The target is a cyclase/dehydrase from Amycolatopsis decaplanina.

Target sequence: MPANIDNTIHIDAPIDFVWRMTNEVESWPSLFSEYESVNVLHREGSTIRFRLSTKPDADGTTWTWVSDRTADEQNRTVHAHRVETGPFRFMNIRWFYTESGTGTKMRWAQEFSMRPDAKVDDETMAEHLQRRTVAQMAHVKKKVEEEFRRSPRARA

Starting minibinder: MKNLSPAFKKNYNSIFKSFNEALAKAKNLSDLLIAYKELRFHILMSLNTKPFSKAEVDVYEKELVIAKKIIAELKKLKEAEEKQ

A model of the two together, with the target as the first chain:
Amino acid sequence: MPANIDNTIHIDAPIDFVWRMTNEVESWPSLFSEYESVNVLHREGSTIRFRLSTKPDADGTTWTWVSDRTADEQNRTVHAHRVETGPFRFMNIRWFYTESGTGTKMRWAQEFSMRPDAKVDDETMAEHLQRRTVAQMAHVKKKVEEEFRRSPRARA
Amino acid sequence: MKNLSPAFKKNYNSIFKSFNEALAKAKNLSDLLIAYKELRFHILMSLNTKPFSKAEVDVYEKELVIAKKIIAELKKLKEAEEKQ
Repeated sequence: MPANIDNTIHIDAPIDFVWRMTNEVESWPSLFSEYESVNVLHREGSTIRFRLSTKPDADGTTWTWVSDRTADEQNRTVHAHRVETGPFRFMNIRWFYTESGTGTKMRWAQEFSMRPDAKVDDETMAEHLQRRTVAQMAHVKKKVEEEFRRSPRARA
Repeated sequence: MKNLSPAFKKNYNSIFKSFNEALAKAKNLSDLLIAYKELRFHILMSLNTKPFSKAEVDVYEKELVIAKKIIAELKKLKEAEEKQ
């Protein structure tokens, strides 16, 4: 059975602003606490293939992988999957955005399984990713809300 | 007799520095449990991705045995605390 991680956070900014800030992948190093660089390899319409590299983790390791990502602004959904899967058999990501009062609910769903030969099993990875995802979503919330308050044009 | 490479020592020291910092900041059983789970995670990921010698792997395998026991004990203590 695949592992599932599903988190929602409220961001006190209009959905159009949240969508734009979170879907500008080249800006992710300043939006997410864990990312060092993003390199877009191919862009076709609302679909991109991109290389994501992390800042060093606790053991000094940097990770890099390639994903395909499709953003559907009309439905306010994102689907992504790893093309370079590393220790995963697969990793699928979905983002969903809904209006909530004057703000936005952003949901980050992850579905994955680990390769049979990986030393980290599904449960162990899920616990780790849950903690990291909650921390990243809190960082994103802070950054988006700060930027919204600083930019009069962004309120529109 | 163990012959540990500079690369292994750097990896080990980095992991345990982060772990010791987490322990120093821990305020409750949940924080302690998280610290040991993260220690275990990073050791396992290092064993999965780095070409360590058998002696180096043996060092980490011993650390994993200890962490597993402590995680189990912390879970029991946390469950007991929640029942009060």

All structures and effects described here come from a structural model and, however plausible, have not been checked by experiment.

## Round 1: Leu44

What does p.Leu44Tyr do in the binder's second helix?

Prediction: The modelled interaction gets much weaker. Leu44 rests against Lys119 and Val120 in a target loop, whereas the tyrosine variant has no reliable docking position. The larger, rigid ring may not fit there.

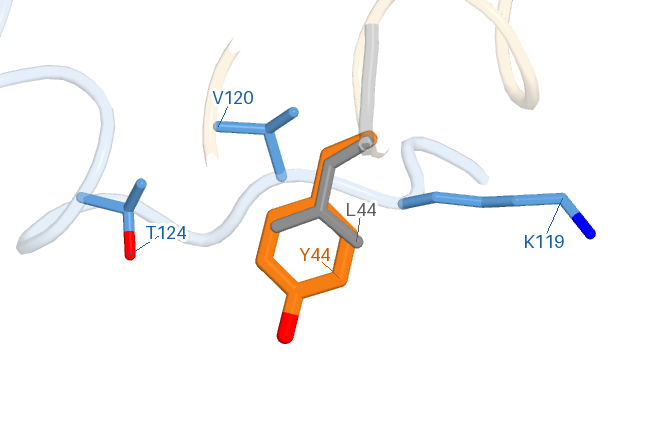
Close-up of p.Leu44Tyr near target Lys119, Val120 and Thr124, with the old side chain gray, the new one orange and target residues blue. Each close-up shows one of several predicted models, with close polar atoms joined by dashes; the text goes by what most predictions agree on, which may be fewer bonds.

## Round 2: Phe41

How does p.Phe41Met fare, one turn back along that helix?

Prediction: It is a far poorer predicted binder. Phe41 lies against target Val120, Met125 and His128, and with methionine the model cannot settle on a complex. A flexible chain probably replaces the broad aromatic face poorly.

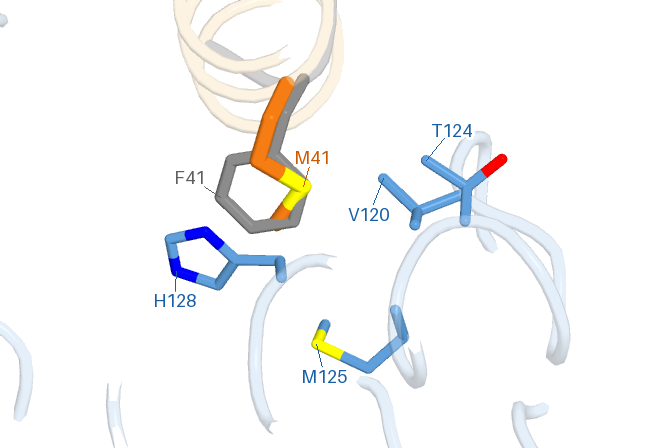
p.Phe41Met beside target Val120, Thr124, Met125 and His128.

## Round 3: Phe41 and Leu44

What if p.Phe41Tyr is paired with p.Leu44Ala?

Prediction: The pair is computed to be very unfavorable. Tyr41 keeps the phenylalanine's contacts and adds target Thr124, while binder Arg40 gains a salt bridge to target Glu127. Ala44 still reaches target Lys119 but loses Val120. That lost packing could be the cost, though the edits are not tested separately.

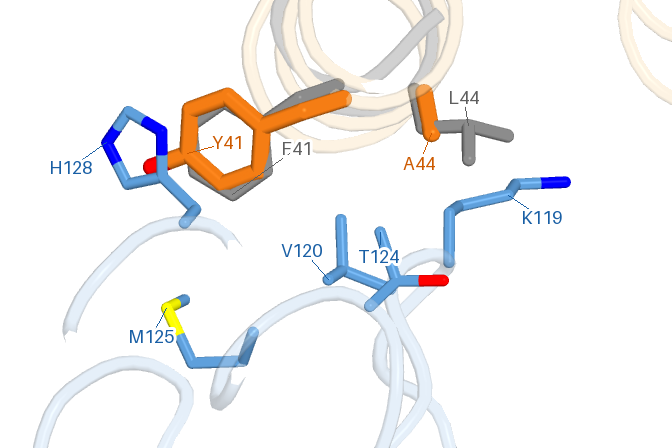
p.Phe41Tyr and p.Leu44Ala with target Lys119, Val120, Thr124, Met125 and His128.

## Round 4: Phe41

What comes of p.Phe41Leu?

Prediction: Binding is much less likely, by the model. The packing against target Val120, Met125 and His128 gives way to an uncertain placement of the binder. Leucine and methionine are both hydrophobic, so ring shape seems to matter too.

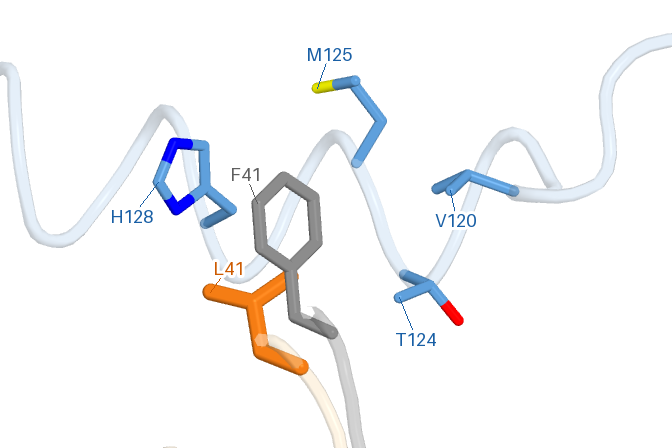
p.Phe41Leu among target Val120, Thr124, Met125 and His128.

## Round 5: Ile15 and Phe41

How do p.Ile15Met, in the first helix, and p.Phe41Tyr work together?

Prediction: The modelled interaction gets stronger, and this becomes the working design. Met15 touches target Asp59 as isoleucine did, and Tyr41 retains target Val120, Met125 and His128. Binder Lys50 gains packing against target Thr61. Such similar contacts do not reveal which edit helps, but tyrosine can evidently fit, casting more suspicion on Ala44 in round 3.

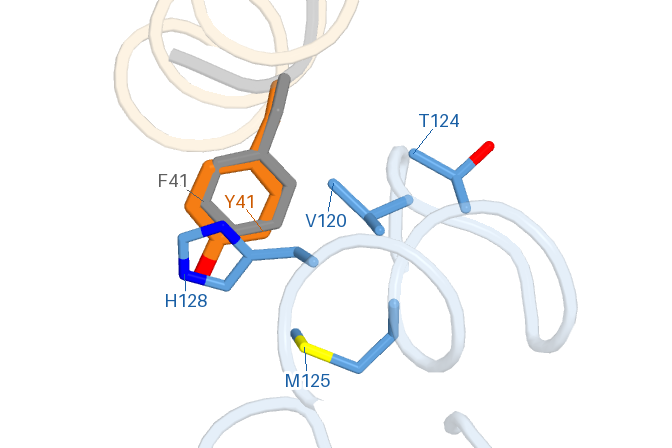
p.Phe41Tyr against target Val120, Thr124, Met125 and His128.

## Round 6: Lys37

What is the effect of p.Lys37Ala in the second helix?

Prediction: The edit is predicted to be damaging. Lys37 forms a salt bridge with Glu127 on a target helix, while alanine only grazes target Arg131. Losing the charge pair is the likely cause.

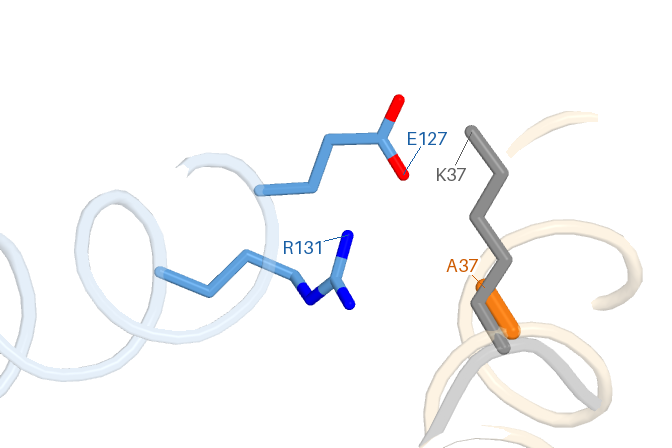
p.Lys37Ala near target Glu127 and Arg131.

## Round 7: Lys37

And what about p.Lys37Ser?

Prediction: This is computed to be strongly unfavorable. Serine also gives up the bridge to target Glu127 and only brushes Arg131. Binder Ser14 gains a hydrogen bond to the backbone of target Ala58, while binder Asn11 loses one to that of target Asp59. Serine's low helix propensity may explain why it fares worse than alanine.

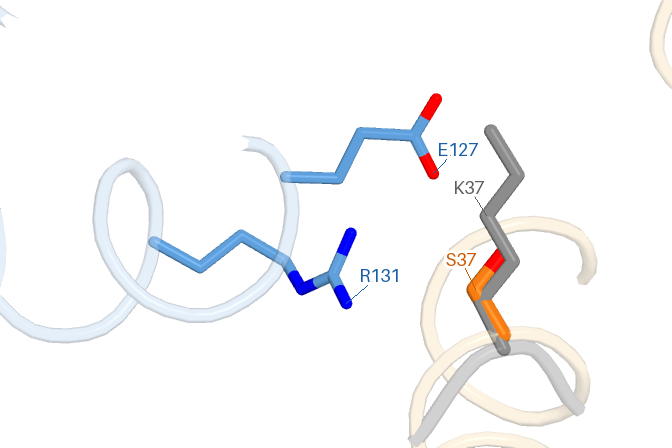
p.Lys37Ser near target Glu127 and Arg131.

## Round 8: Glu38 and Leu47

What happens with p.Glu38Arg and p.Leu47Lys, both in the second helix?

Prediction: The modelled interaction weakens sharply, leaving no dependable complex. Glu38 normally hydrogen-bonds to target His128 and forms a salt bridge with Arg131, while Leu47 leans on target Lys119. Each edit puts a positive charge near another, so either could cause repulsion.

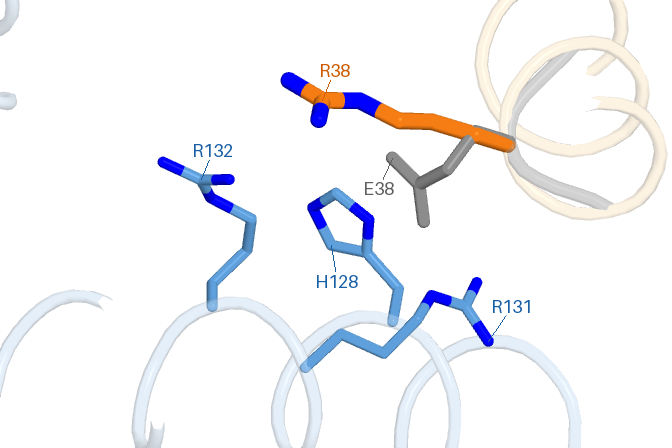
p.Glu38Arg laid onto the earlier design's pose, with target His128, Arg131 and Arg132.

## Round 9: Arg40 and Leu47

How does the design respond to p.Arg40Phe with p.Leu47Ala?

Prediction: It becomes a much poorer predicted binder, with no trustworthy placement. In the working design, Arg40 pairs with target Glu127 and Leu47 contacts target Lys119. Phenylalanine cannot form a salt bridge and alanine offers little packing surface; either loss might be responsible.

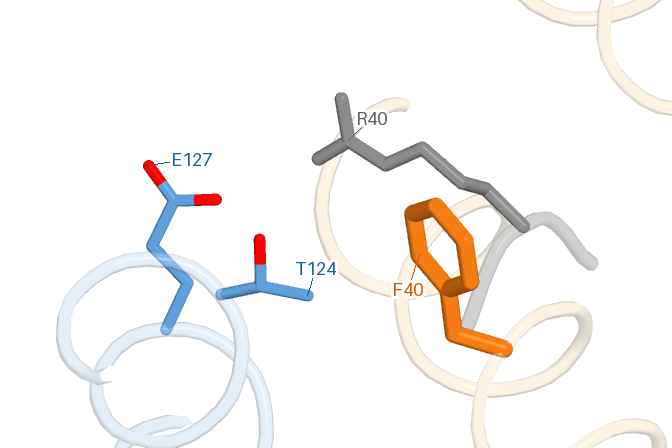
p.Arg40Phe laid onto the earlier design's pose, with target Thr124 and Glu127.

## Round 10: Leu47 and Asn48

What do p.Leu47Phe and p.Asn48Phe do late in the second helix?

Prediction: They are predicted to be highly damaging, and the docking becomes uncertain. Both original residues touch target Lys119, and Asn48 hydrogen-bonds to its backbone. The rings may crowd this loop, and phenylalanine's side chain cannot make that bond.

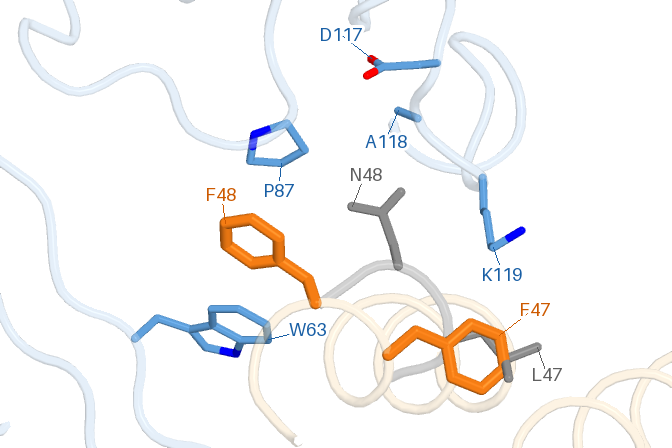
p.Asn48Phe and p.Leu47Phe laid onto the earlier design's pose, with target Trp63, Pro87, Asp117, Ala118 and Lys119.

## Round 11: Glu61 and Lys69

What follows from p.Glu61Lys and p.Lys69Gly in the binder's third helix?

Prediction: The pair is predicted to be advantageous and joins the working design. Neither position touches the target consistently, before or after. Binder His42 gains packing and a hydrogen bond with target Asp59, so the effect may be indirect, but the contacts do not show how it arises.

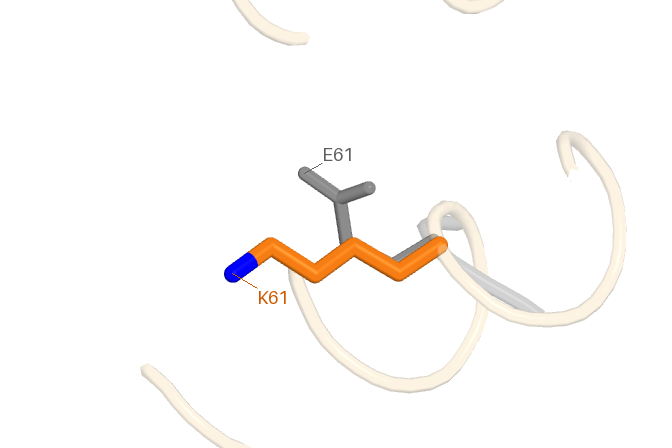
p.Glu61Lys, with no target residue close enough to be drawn.

## Round 12: Ser46 and Lys50

What does p.Ser46Ala with p.Lys50Ile do around the end of the second helix?

Prediction: The model finds binding far less likely. Ser46 hydrogen-bonds to target Asp59, and Lys50, in the following loop, to target Thr61. Neither replacement keeps a lasting contact, and binder Asn11 loses its bond to the target's Asp59 backbone. This target loop appears to need polar partners.

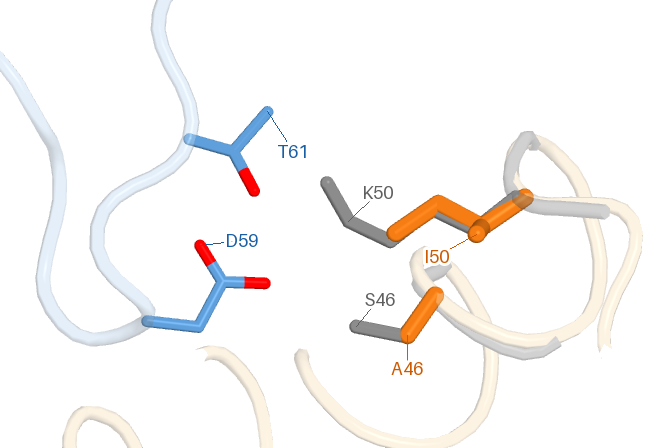
p.Lys50Ile and p.Ser46Ala with target Asp59 and Thr61.

## Round 13: Lys37

How does p.Lys37His compare with the working design?

Prediction: The modelled interaction is far weaker, and no clear binding position emerges. Histidine is shorter than lysine and mostly uncharged at neutral pH, so, like alanine and serine, it probably cannot sustain the salt bridge to target Glu127.

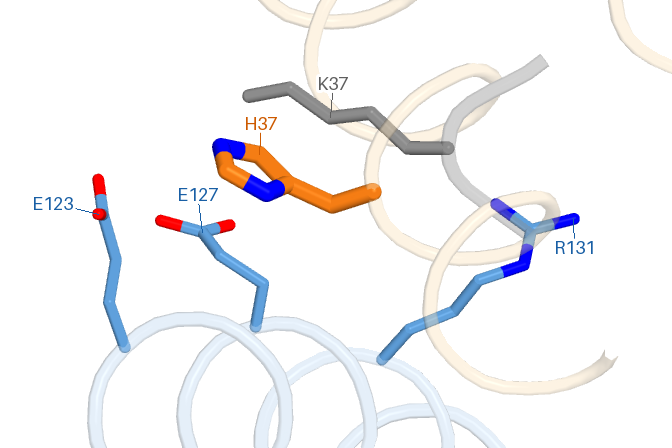
p.Lys37His near target Glu123, Glu127 and Arg131.

## Round 14: Ile34 and Asn48

What results from p.Ile34Ala with p.Asn48Pro?

Prediction: The combination is computed to be very unfavorable, with no convincing complex. Ile34 ordinarily sits against target Arg131, while Asn48 touches target Ala118 and bonds to the Lys119 backbone. Alanine trims the packing surface, and proline removes the bonding group and may distort the helix. Their shares cannot be separated.

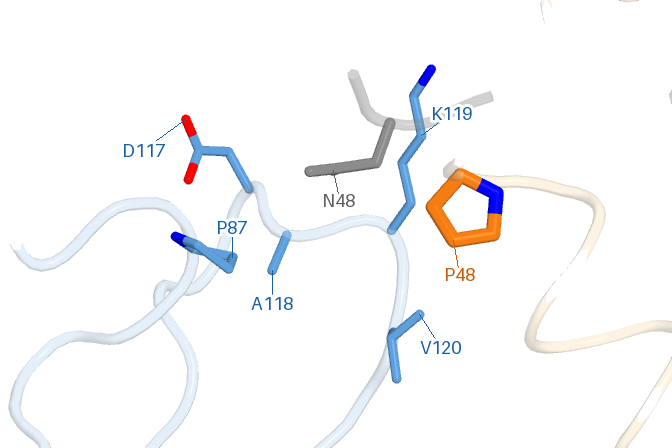
p.Asn48Pro with target Pro87, Asp117, Ala118, Lys119 and Val120.

## Round 15: Ser18 and Leu47

How do p.Ser18Val, in the first helix, and p.Leu47Asp perform?

Prediction: The result is a much poorer predicted binder. Val18 still touches target Ala58 but loses serine's bond to its backbone, which binder Ser14 now makes. Asp47 swaps packing on target Lys119 for a salt bridge. Binder Arg40 trades its bridge to target Glu127 for a hydrogen bond to Thr124, and binder His42 loses its bond to target Asp59. The new charge pair apparently cannot offset these losses.

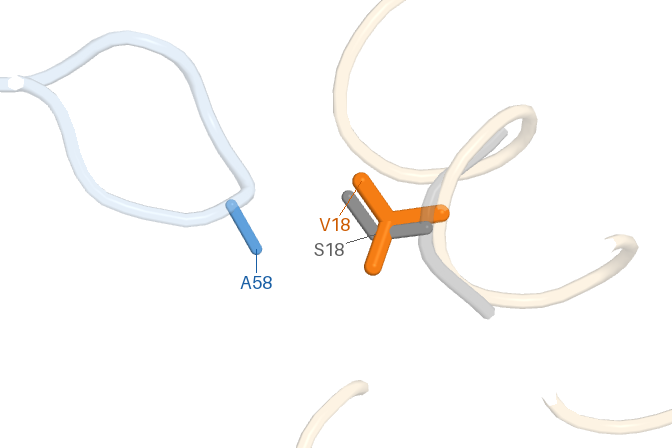
p.Ser18Val beside target Ala58.

## Round 16: Tyr41

What does p.Tyr41Asn do?

Prediction: It is predicted to be severely damaging. Tyrosine covers target Val120, Met125 and His128, whereas the small, polar asparagine leaves the model unsure where the binder sits. This again suggests a need for an aromatic ring.

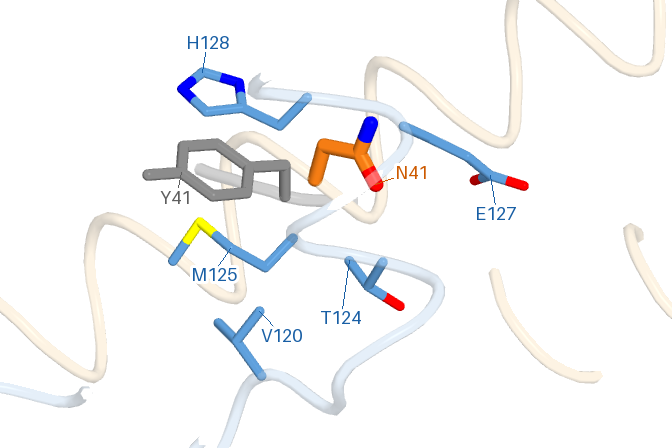
p.Tyr41Asn with target Val120, Thr124, Met125, Glu127 and His128.

## Round 17: Asn48

What is the effect of p.Asn48Asp?

Prediction: The modelled interaction gets stronger, and the edit is kept. Asp48 preserves the packing on target Ala118 and Lys119 and the bond to the Lys119 backbone, and adds a bond to the Val120 backbone. Its carboxylate is probably well suited to accepting bonds from neighboring backbone NH groups. Binder Tyr41 also gains contact with target Thr124, and binder Met45 with target Pro87.

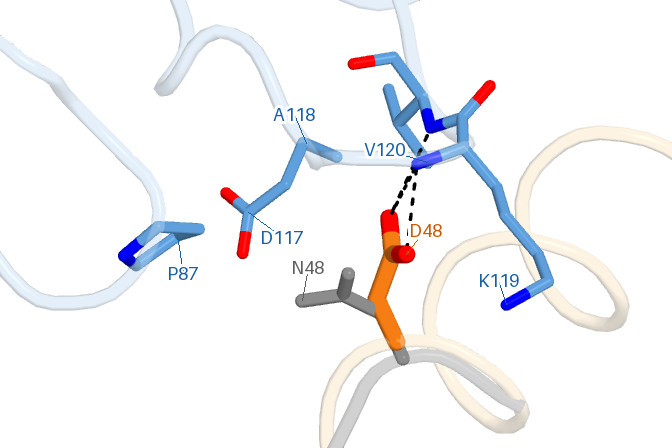
p.Asn48Asp with target Pro87, Asp117, Ala118, Lys119 and Val120.

## What the target wants

The best design carries p.Ile15Met, p.Phe41Tyr, p.Asn48Asp, p.Glu61Lys and p.Lys69Gly. It is a far better predicted binder than the starting sequence, with a confidently modelled interface.

Final sequence: MKNLSPAFKKNYNSMFKSFNEALAKAKNLSDLLIAYKELRYHILMSLDTKPFSKAEVDVYKKELVIAKGIIAELKKLKEAEEKQ

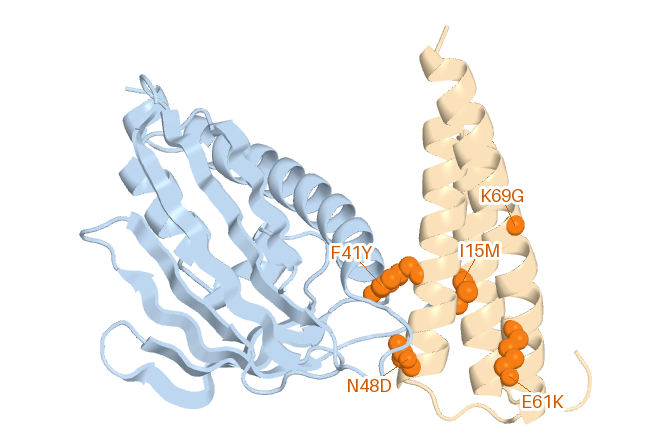
The final complex, with the target pale blue, the binder pale orange and side chains that differ from the start as orange spheres.

The binder's second helix carries most of the interface. Single edits give the clearest evidence: the predictions favor an aromatic ring at binder position 41 against target Val120, Met125 and His128, lysine at 37 opposite target Glu127, and aspartate at 48 for the backbone of target Lys119 and Val120.

More tentatively, they favor keeping binder Leu44 and Leu47 against target Lys119, and binder Ile34 and Glu38 against target Arg131. Polar side chains at binder positions 18, 42, 46 and 50 suit the target loop from Ala58 to Thr61. Binder Met45 and Thr49 cover target Trp63, but go untested.

The predictions argue against a nonaromatic residue at binder position 41, a short or uncharged one at 37, and a bulky tyrosine at 44. Paired edits also counsel against adding positive charge near target Arg131 or Lys119, or removing hydrogen bonds to the target's loops.